Engineer: The target is the TnpV protein from an unclassified Enterococcus: MNKQNIQFSNDKQDDRPLGDYGKMANLYLEENQSFLHVTLMMEGELMNYLHRAEDKAIEEEIHLTKEALKKYPYPSEANPLQREKHLQVLISQVREVVREHMIQNLNN

The starting nanobody, numbered sequentially, is: QVQLQESGGGLVQAGGSLRLSCAASGSTLSTSTWTWYRQAPGKQREWVATMYPGRPNRYASSVEGRFTLSRDNAKNTVYLQMNSLKPEDTAVYYCNLLDGFEEYWGQGTQVTVSS

Folding the sequences together gives this model.
């Protein structure tokens, strides 16, 4: 059966490589939402969908990292290496939360 | 105590450039985190770019490659260089400063990109 709408307006499909969130979203859909994953591939919309999910996750990571820094500011005497380590600890904790939220959003 | 003043907004044609400034009056810590947000009419405020101390700057995917953060420590000012502007970049741009426990907001500067 041919659907006239299979050819979608995807001349602006986002072809940038996926980052970690986008790769995780892709694997999650492939394993747990296979009908959605196949449907998006058939429509030529998979990369656009994955980049939107990744962009939302990155935006949430930025927001939650700022909130974490309000709670746990850089130590006043920290040198640049200590500041980088401080931020990395906060970001890694934030990323765990963001991953859970992204998976919940993919199940909707 | 700290006050932020945005400037540099205006009307520009699509494809043009603007440089926004966010100047902080008062002392700020070298560990401050600077963030730009924008808000178009009828839309939620969205994140644009963040400057962390000691890490590469971060950008929203919609602006990456077109917008660049920089700073002038002597003037206590952060800049957002906006190139290849599009009508969808039209918004009020807000500067945010997180300085220790304290968060500060500017009043915003309007950017309008005509087609």
């Amino acid at each position: 059966m041919n659907k006239q709408n299979i050819q979608f307006s995807n001349d602006k499909q986002d072809d940038r490589p996926l980052g970690d969130y986008g790769k995780m979203a892709n694997l999650y859909l492939e394993e747990n939402q296979s009908f959605l994953h196949v449907t998006l591939m058939m429509e030529g919309e998979l990369m656009n969908y994955l980049h939107r999910a990744e962009d939302k996750a990155i935006e949430e990571e930025i927001h939650l990292t700022k909130e974490a820094l309000k709670k746990y500011p850089y130590p006043s005497e920290a040198n640049p290496l200590q500041r980088e380590k401080h931020l990395q600890v906060l970001i890694s904790q934030v990323r765990e939360v963001v991953r859970e939220h992204m998976i919940q959003n993919l199940n909707n | 105590q700290v006050q932020l003043q945005e400037s540099g907004g205006g009307l520009v044609q699509a494809g043009g450039s603007l440089r926004l400034s966010c100047a902080a009056s008062g002392s700020t810590l070298s560990t401050s985190t600077w963030t730009w947000y924008r808000q178009a009419p009828g839309k939620q405020r969205e994140w644009v770019a963040t400057m962390y101390p000691g890490r590469p700057n971060r950008y929203a995917s919609s602006v990456e490659g077109r917008f660049t953060l920089s700073r002038d420590n002597a003037k206590n000012t952060v800049y957002l260089q906006m190139n290849s502007l599009k009508p969808e970049d039209t918004a009020v741009y807000y500067c945010n400063l997180l300085d220790g426990f304290e968060e500060y907001w500017g009043q915003g500067t309007q950017v309008t990109v005509s087609s």

Analyst: Every structure and binding effect discussed here is predicted by computation rather than measured.

Engineer: The first step changes the binder's tyrosine 52 to leucine and glutamate 103 to asparagine. What happens?

Analyst: It greatly underperforms the starting design in silico, with no reliable binding pose. In CDR2, Tyr52 lies against target Ile62, Thr65, Leu69 and Leu87, while Glu103 in CDR3 forms salt bridges with target Lys66 and Lys70. Losing the ring, the charge or both could be responsible.

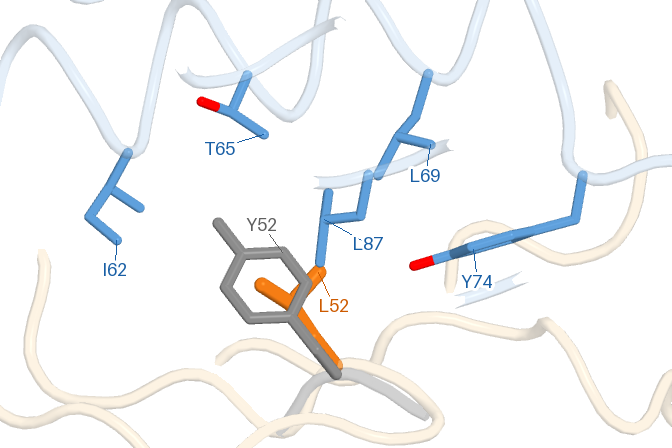
Tyrosine 52 to leucine, overlaid on the earlier pose near target Ile62, Thr65, Leu69, Tyr74 and Leu87, with the old side chain gray, the new orange and target residues blue. Only one of the repeated predictions is pictured each time, with dashes for its possible hydrogen bonds; the text follows the consensus of the predictions, so the two can differ.

Engineer: What about proline 53 to alanine with leucine 98 to glutamine?

Analyst: This also underperforms badly in silico, and its placement is uncertain. Pro53 in CDR2 touches target Tyr74, and Leu98 in CDR3 rests on target Lys66, Leu69 and Lys70. Polar glutamine may suit that patch of leucine and lysine carbons poorly, though the substitutions are not separated.

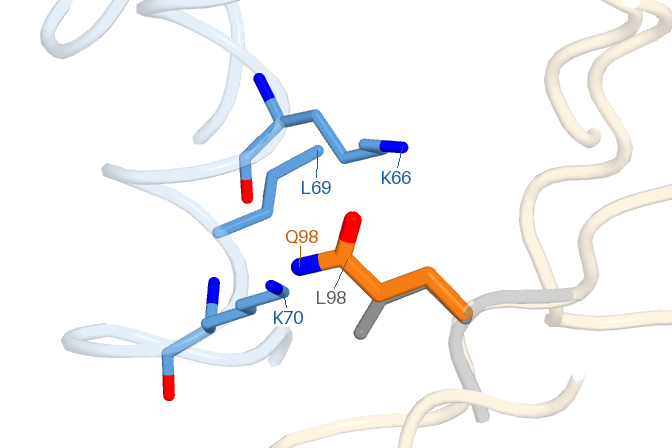
Leucine 98 to glutamine, overlaid on the earlier pose near target Lys66, Leu69 and Lys70.

Engineer: And arginine 58 to phenylalanine with asparagine 96 to glutamate?

Analyst: The pair underperforms by a wide margin in silico, leaving no dependable pose. Arg58 in CDR2 pairs with target Glu61, a salt bridge phenylalanine cannot make. Asn96 in CDR3 only grazes target Lys66, but its replacement may contribute.

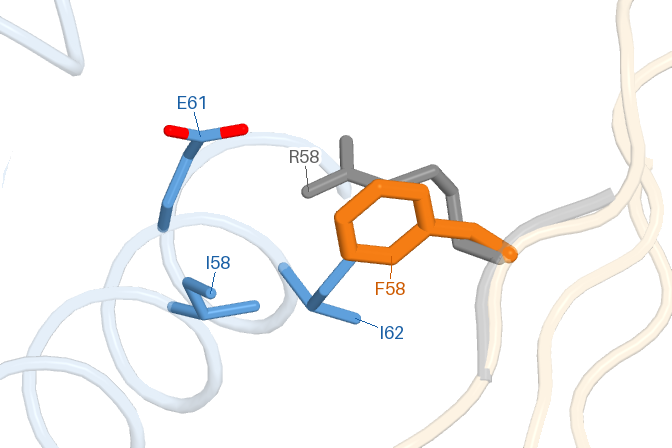
Arginine 58 to phenylalanine, overlaid on the earlier pose near target Ile58, Glu61 and Ile62.

Engineer: How does leucine 98 to phenylalanine fare with glutamate 103 to aspartate?

Analyst: It outperforms the start in silico and becomes the best design so far. Phe98 keeps leucine's partners, perhaps covering them better, and the shorter Asp103 bridges to target Lys66 but no longer Lys70. The pose shifts: binder Thr50 reaches target Ile62 and binder Tyr52 hydrogen-bonds to target Glu61, while framework Tyr37 loses its bond to Lys66. Neither substitution earns the credit alone.

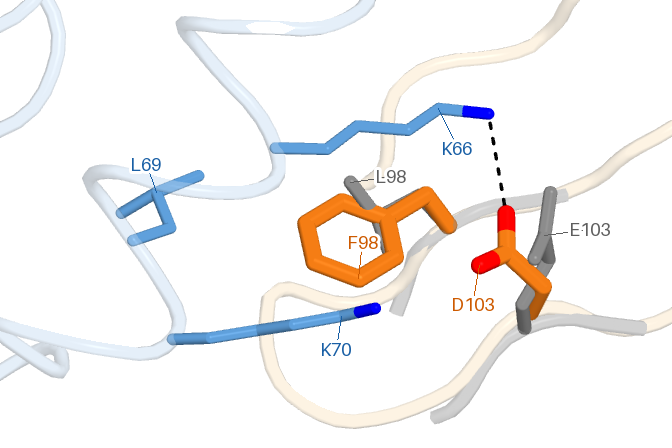
Leucine 98 to phenylalanine and glutamate 103 to aspartate near target Lys66, Leu69 and Lys70, with the old binder overlaid on the new pose.

Engineer: From there, aspartate 103 to asparagine?

Analyst: In silico it severely underperforms the best design so far, with no trustworthy pose. Asparagine is nearly the same shape but neutral, which suggests that the charge pairing with target Lys66 is what matters.

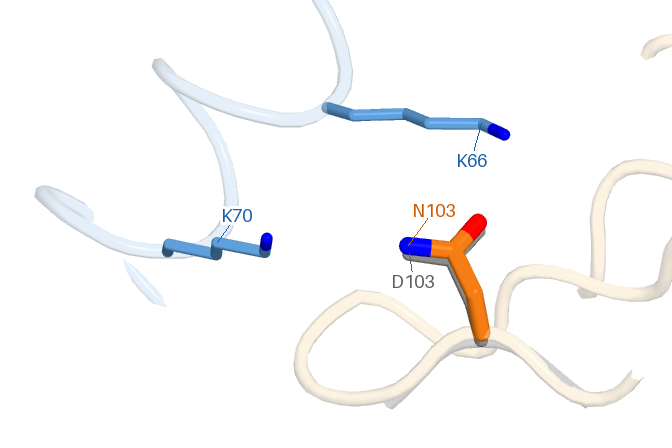
Aspartate 103 to asparagine, overlaid on the earlier pose near target Lys66 and Lys70.

Engineer: Suppose we change glycine 100 to proline and aspartate 103 to leucine?

Analyst: That underperforms heavily in silico and finds no convincing pose. Leucine cannot form the bridge to target Lys66. Gly100 only brushes target Leu69 and Tyr74, though proline might also distort CDR3.

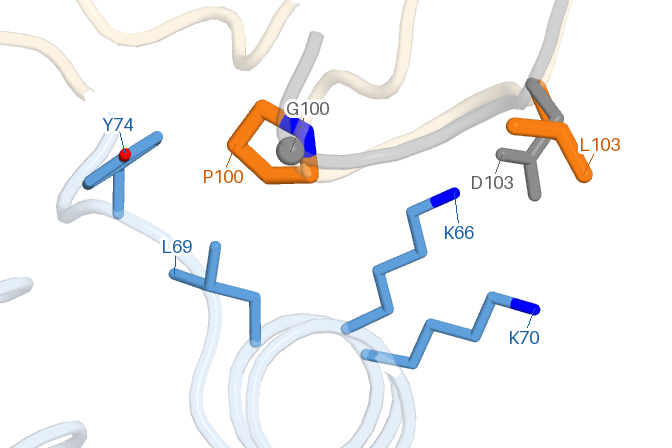
Glycine 100 to proline and aspartate 103 to leucine, overlaid on the earlier pose near target Lys66, Leu69, Lys70 and Tyr74.

Engineer: What does leucine 29 to phenylalanine do?

Analyst: It roughly ties in silico and is not kept. In CDR1, Leu29 leans on target Arg83, whereas phenylalanine finds no lasting partner. Binder Thr31 gains a hydrogen bond to Arg83, which may help compensate.

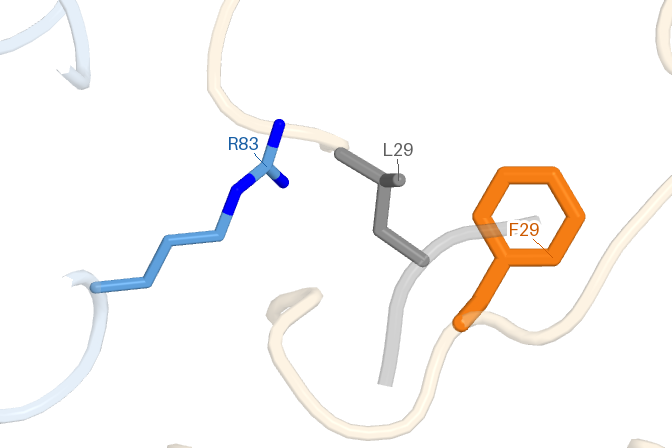
Leucine 29 to phenylalanine near target Arg83.

Engineer: And threonine 33 to phenylalanine with phenylalanine 101 to threonine?

Analyst: This outperforms the best design so far in silico, and both carry forward. Thr33 in CDR1 has no stable target contact, but Phe33 reaches target Thr65, Leu69 and Leu87. Position 101 in CDR3 merely trades a faint touch of target Pro73 for one of Lys70. Covering that largely hydrophobic patch is the likelier explanation, though it is not isolated.

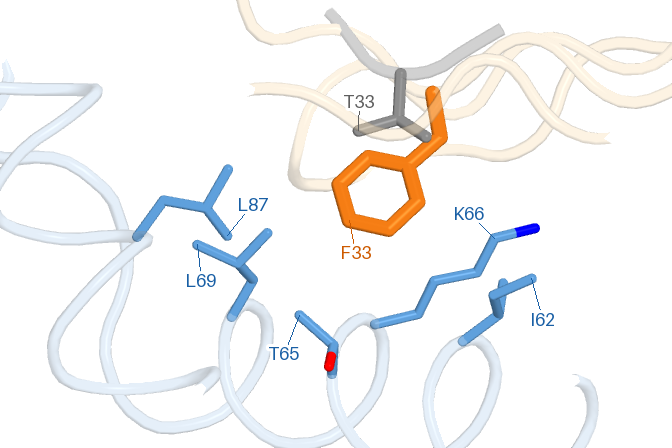
Threonine 33 to phenylalanine near target Ile62, Thr65, Lys66, Leu69 and Leu87.

Engineer: What about aspartate 103 to tryptophan?

Analyst: It underperforms drastically in silico, with no credible pose. A large neutral ring apparently cannot replace the salt bridge to target Lys66.

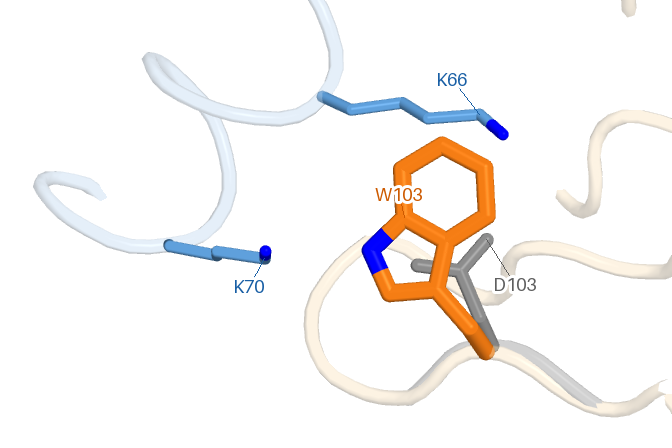
Aspartate 103 to tryptophan, overlaid on the earlier pose near target Lys66 and Lys70.

Engineer: And tyrosine 59 to arginine?

Analyst: The result is about level in silico, so Tyr59 stays. Either side chain at this CDR2 position only skims target Asp55, so the added charge makes no salt bridge.

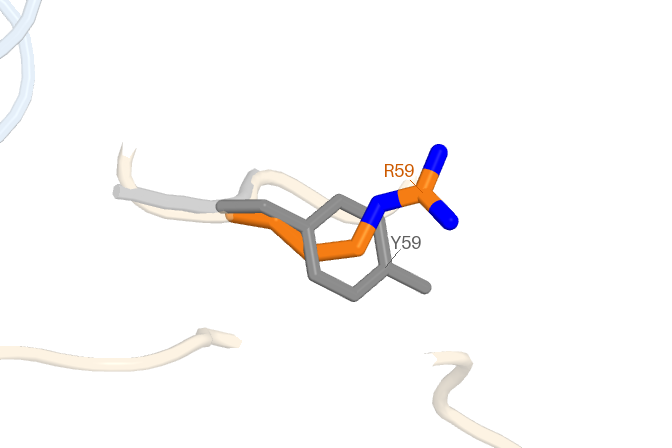
Tyrosine 59 to arginine, with no target residue close enough to draw.

Engineer: How about phenylalanine 33 to histidine with proline 53 to valine?

Analyst: Together they underperform sharply in silico, and the pose becomes unreliable. Histidine is more polar, probably a poorer match for target Leu69 and Leu87. Pro53 now also sits against Leu87, where branched valine might fit badly, so either could be responsible.

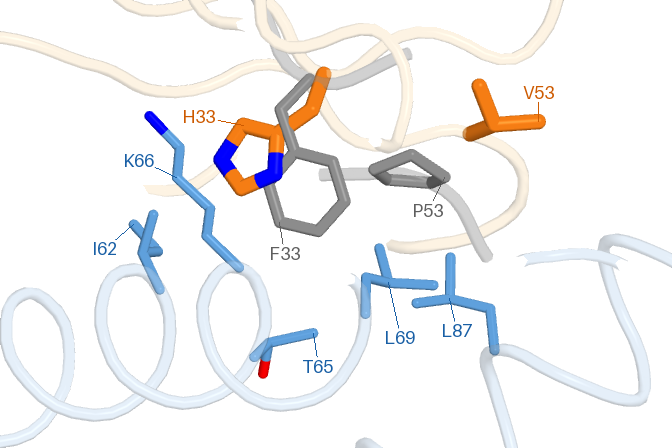
Phenylalanine 33 to histidine and proline 53 to valine, overlaid on the earlier pose near target Ile62, Thr65, Lys66, Leu69 and Leu87.

Engineer: And proline 53 to glycine alone?

Analyst: It outperforms in silico, giving a new best design so far. Glycine has only slight contact with target Leu87, but nearby binder Arg55 now settles against that leucine and forms a salt bridge with target Glu84. Extra room or flexibility in CDR2 plausibly lets the arginine reach them.

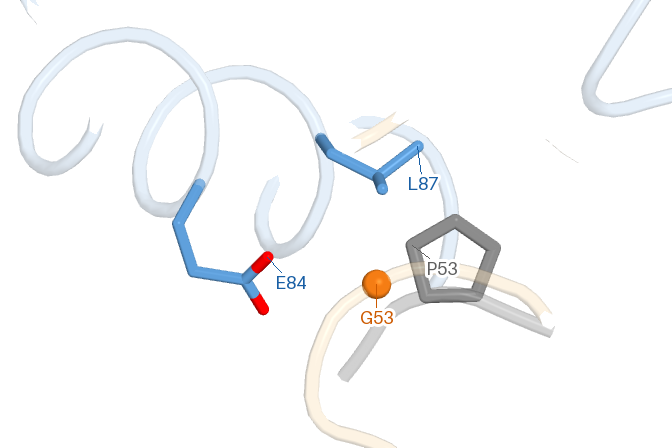
Proline 53 to glycine near target Glu84 and Leu87.

Engineer: What about aspartate 103 to glycine?

Analyst: That greatly underperforms in silico, without a well-defined pose. The bridge to target Lys66 is removed with no bulk added, again pointing to a need for the acid.

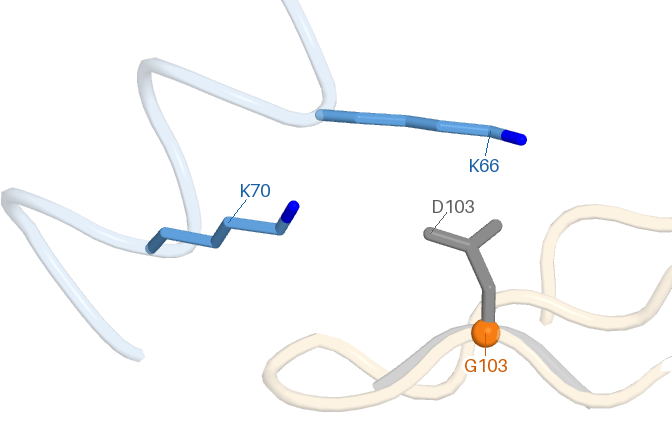
Aspartate 103 to glycine, overlaid on the earlier pose near target Lys66 and Lys70.

Engineer: And phenylalanine 98 to tryptophan?

Analyst: Tryptophan underperforms by a long way in silico. It keeps target Lys66 and Leu69 but loses Lys70. Binder Asn96 also loses its hydrogen bond to Lys66, and binder Arg55 leaves target Glu84 and Leu87, suggesting that the larger ring unsettles the wider interface.

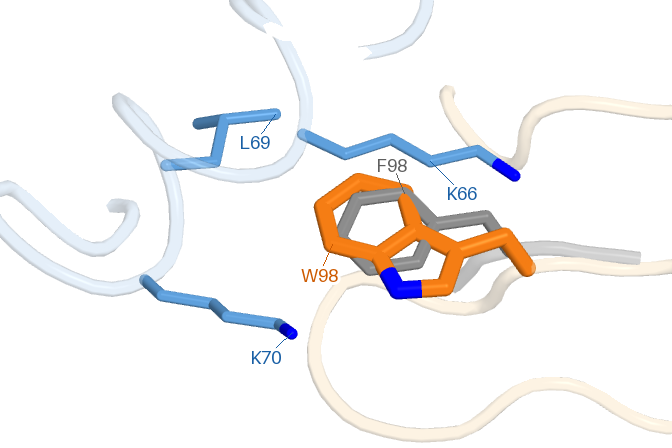
Phenylalanine 98 to tryptophan near target Lys66, Leu69 and Lys70.

Engineer: How do threonine 31 to alanine and phenylalanine 33 to tyrosine fare?

Analyst: They underperform badly in silico. Ala31 bonds to target Tyr74 through the backbone, but lacks threonine's contacts with target Arg83 and Leu87. Tyr33 keeps Leu87 and gains target Ile62, yet leaves Thr65, Lys66 and Leu69, perhaps to accommodate its hydroxyl. Both losses may count.

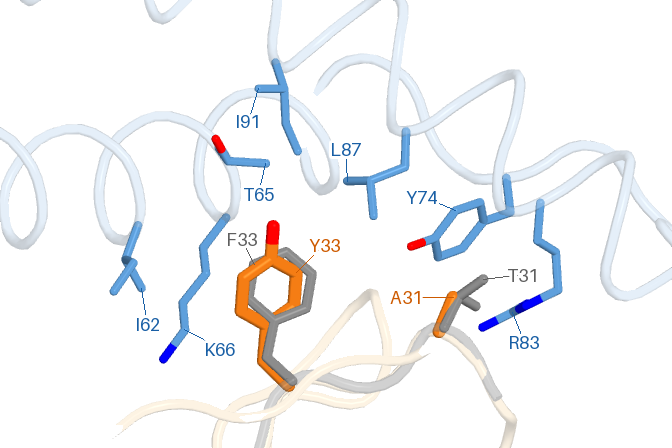
Threonine 31 to alanine and phenylalanine 33 to tyrosine near target Ile62, Thr65, Lys66, Tyr74, Arg83, Leu87 and Ile91.

Engineer: What about phenylalanine 98 to aspartate?

Analyst: It underperforms in silico. Despite the nearby lysines, Asp98 forms no salt bridge and touches only target Lys66, giving up Leu69 and Lys70. Binder Asp103 loses its own bridge too. This position seems to need nonpolar surface more than charge.

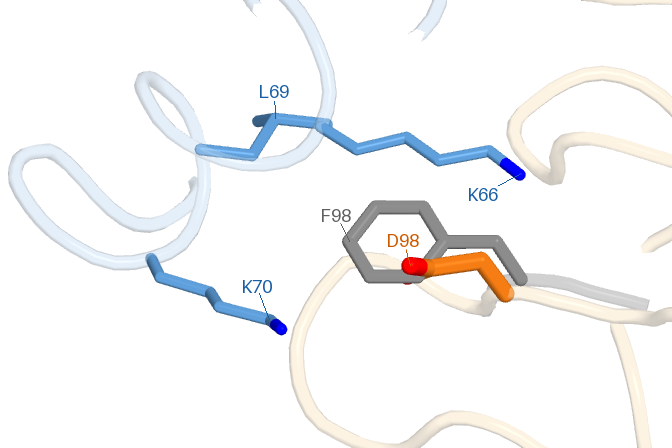
Phenylalanine 98 to aspartate near target Lys66, Leu69 and Lys70.

Engineer: And glycine 54 to serine with asparagine 96 to phenylalanine?

Analyst: In silico this underperforms severely, with no dependable placement. Phenylalanine cannot make Asn96's hydrogen bond to target Lys66. Gly54 scarcely meets target Glu84, but serine could restrict CDR2, so the cause remains open.

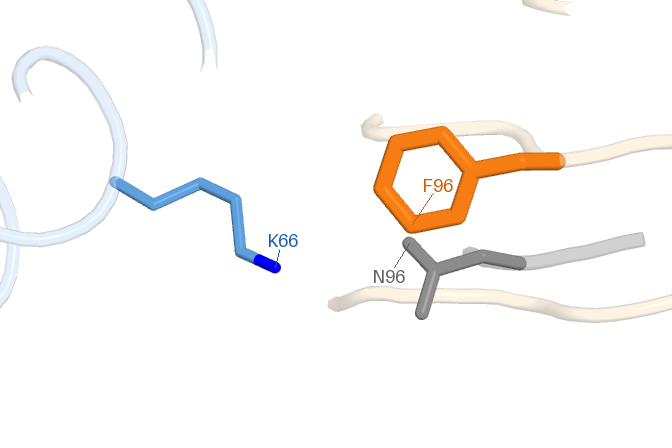
Asparagine 96 to phenylalanine near target Lys66.

Engineer: What happens with threonine 31 to valine and arginine 55 to glycine?

Analyst: The pair underperforms in silico. Val31 keeps target Tyr74 and Arg83 but loses Leu87. Gly55 gives up arginine's salt bridge to target Glu84, hydrogen bond to Gln88 and packing against Leu87 and Ile91, which is probably the larger cost.

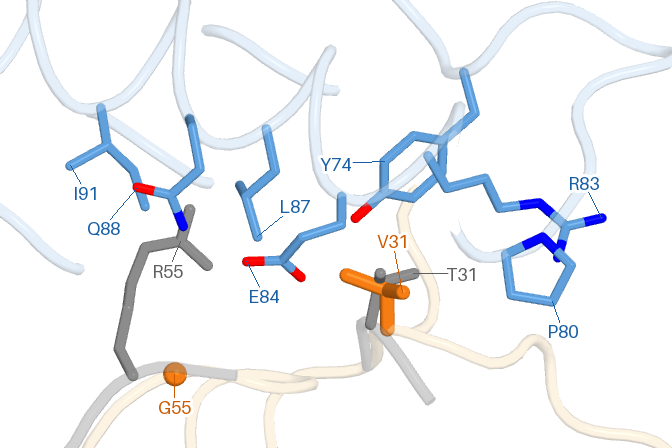
Threonine 31 to valine and arginine 55 to glycine near target Tyr74, Pro80, Arg83, Glu84, Leu87, Gln88 and Ile91.

Engineer: And phenylalanine 33 to tryptophan with arginine 55 to glycine?

Analyst: That underperforms by a large margin in silico. Trp33 retains phenylalanine's partners and adds target Ile62, but Arg55's contacts vanish, binder Thr31 loses its hydrogen bond to target Tyr74, and binder Tyr52 leaves target Ile91. The drop exceeds the previous step's, hinting that tryptophan's bulk adds a penalty.

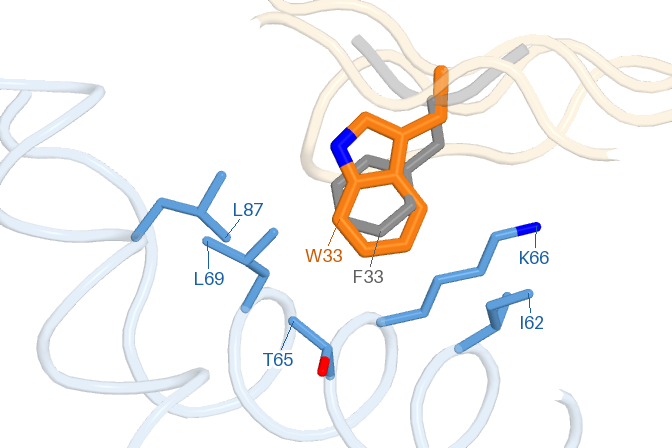
Phenylalanine 33 to tryptophan near target Ile62, Thr65, Lys66, Leu69 and Leu87.

Engineer: Which design is best overall?

Analyst: The one carrying Phe33, Gly53, Phe98, Thr101 and Asp103, which far outperforms the start in silico and has a confidently predicted interface: QVQLQESGGGLVQAGGSLRLSCAASGSTLSTSFWTWYRQAPGKQREWVATMYGGRPNRYASSVEGRFTLSRDNAKNTVYLQMNSLKPEDTAVYYCNLFDGTEDYWGQGTQVTVSS

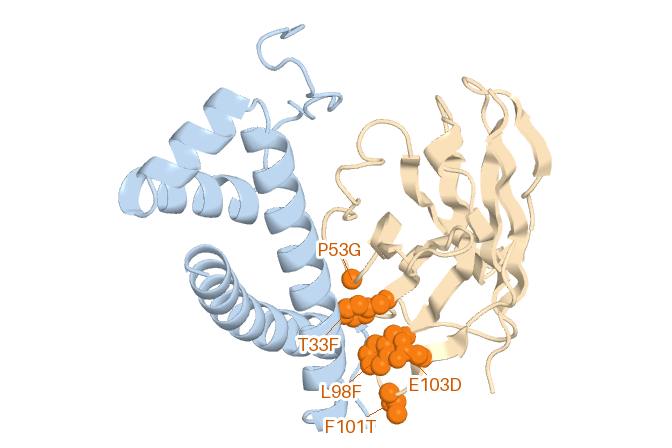
The final complex, with the target pale blue, the binder pale orange and side chains that differ from the start as orange spheres.

Engineer: What does this target want from a binder?

Analyst: The predictions favor an acid at binder position 103 facing target Lys66, supported by a hydrogen bond from binder Asn96. They favor phenylalanines at 33 and 98, covering the helical surface around target Leu69, and glycine at 53, which seems to let binder Arg55 reach target Glu84 and Leu87. The favored design also keeps Thr31 against target Tyr74, Tyr52 and Arg58 bonded to target Glu61, and framework Trp47 and Ser61 against target Ile58 and Asp55, respectively.

The predictions argue against neutral residues at 103 and against tryptophan or aspartate at 98. Less certainly, because those substitutions come in pairs, they discourage removing Arg55 or putting a more polar or larger ring at 33.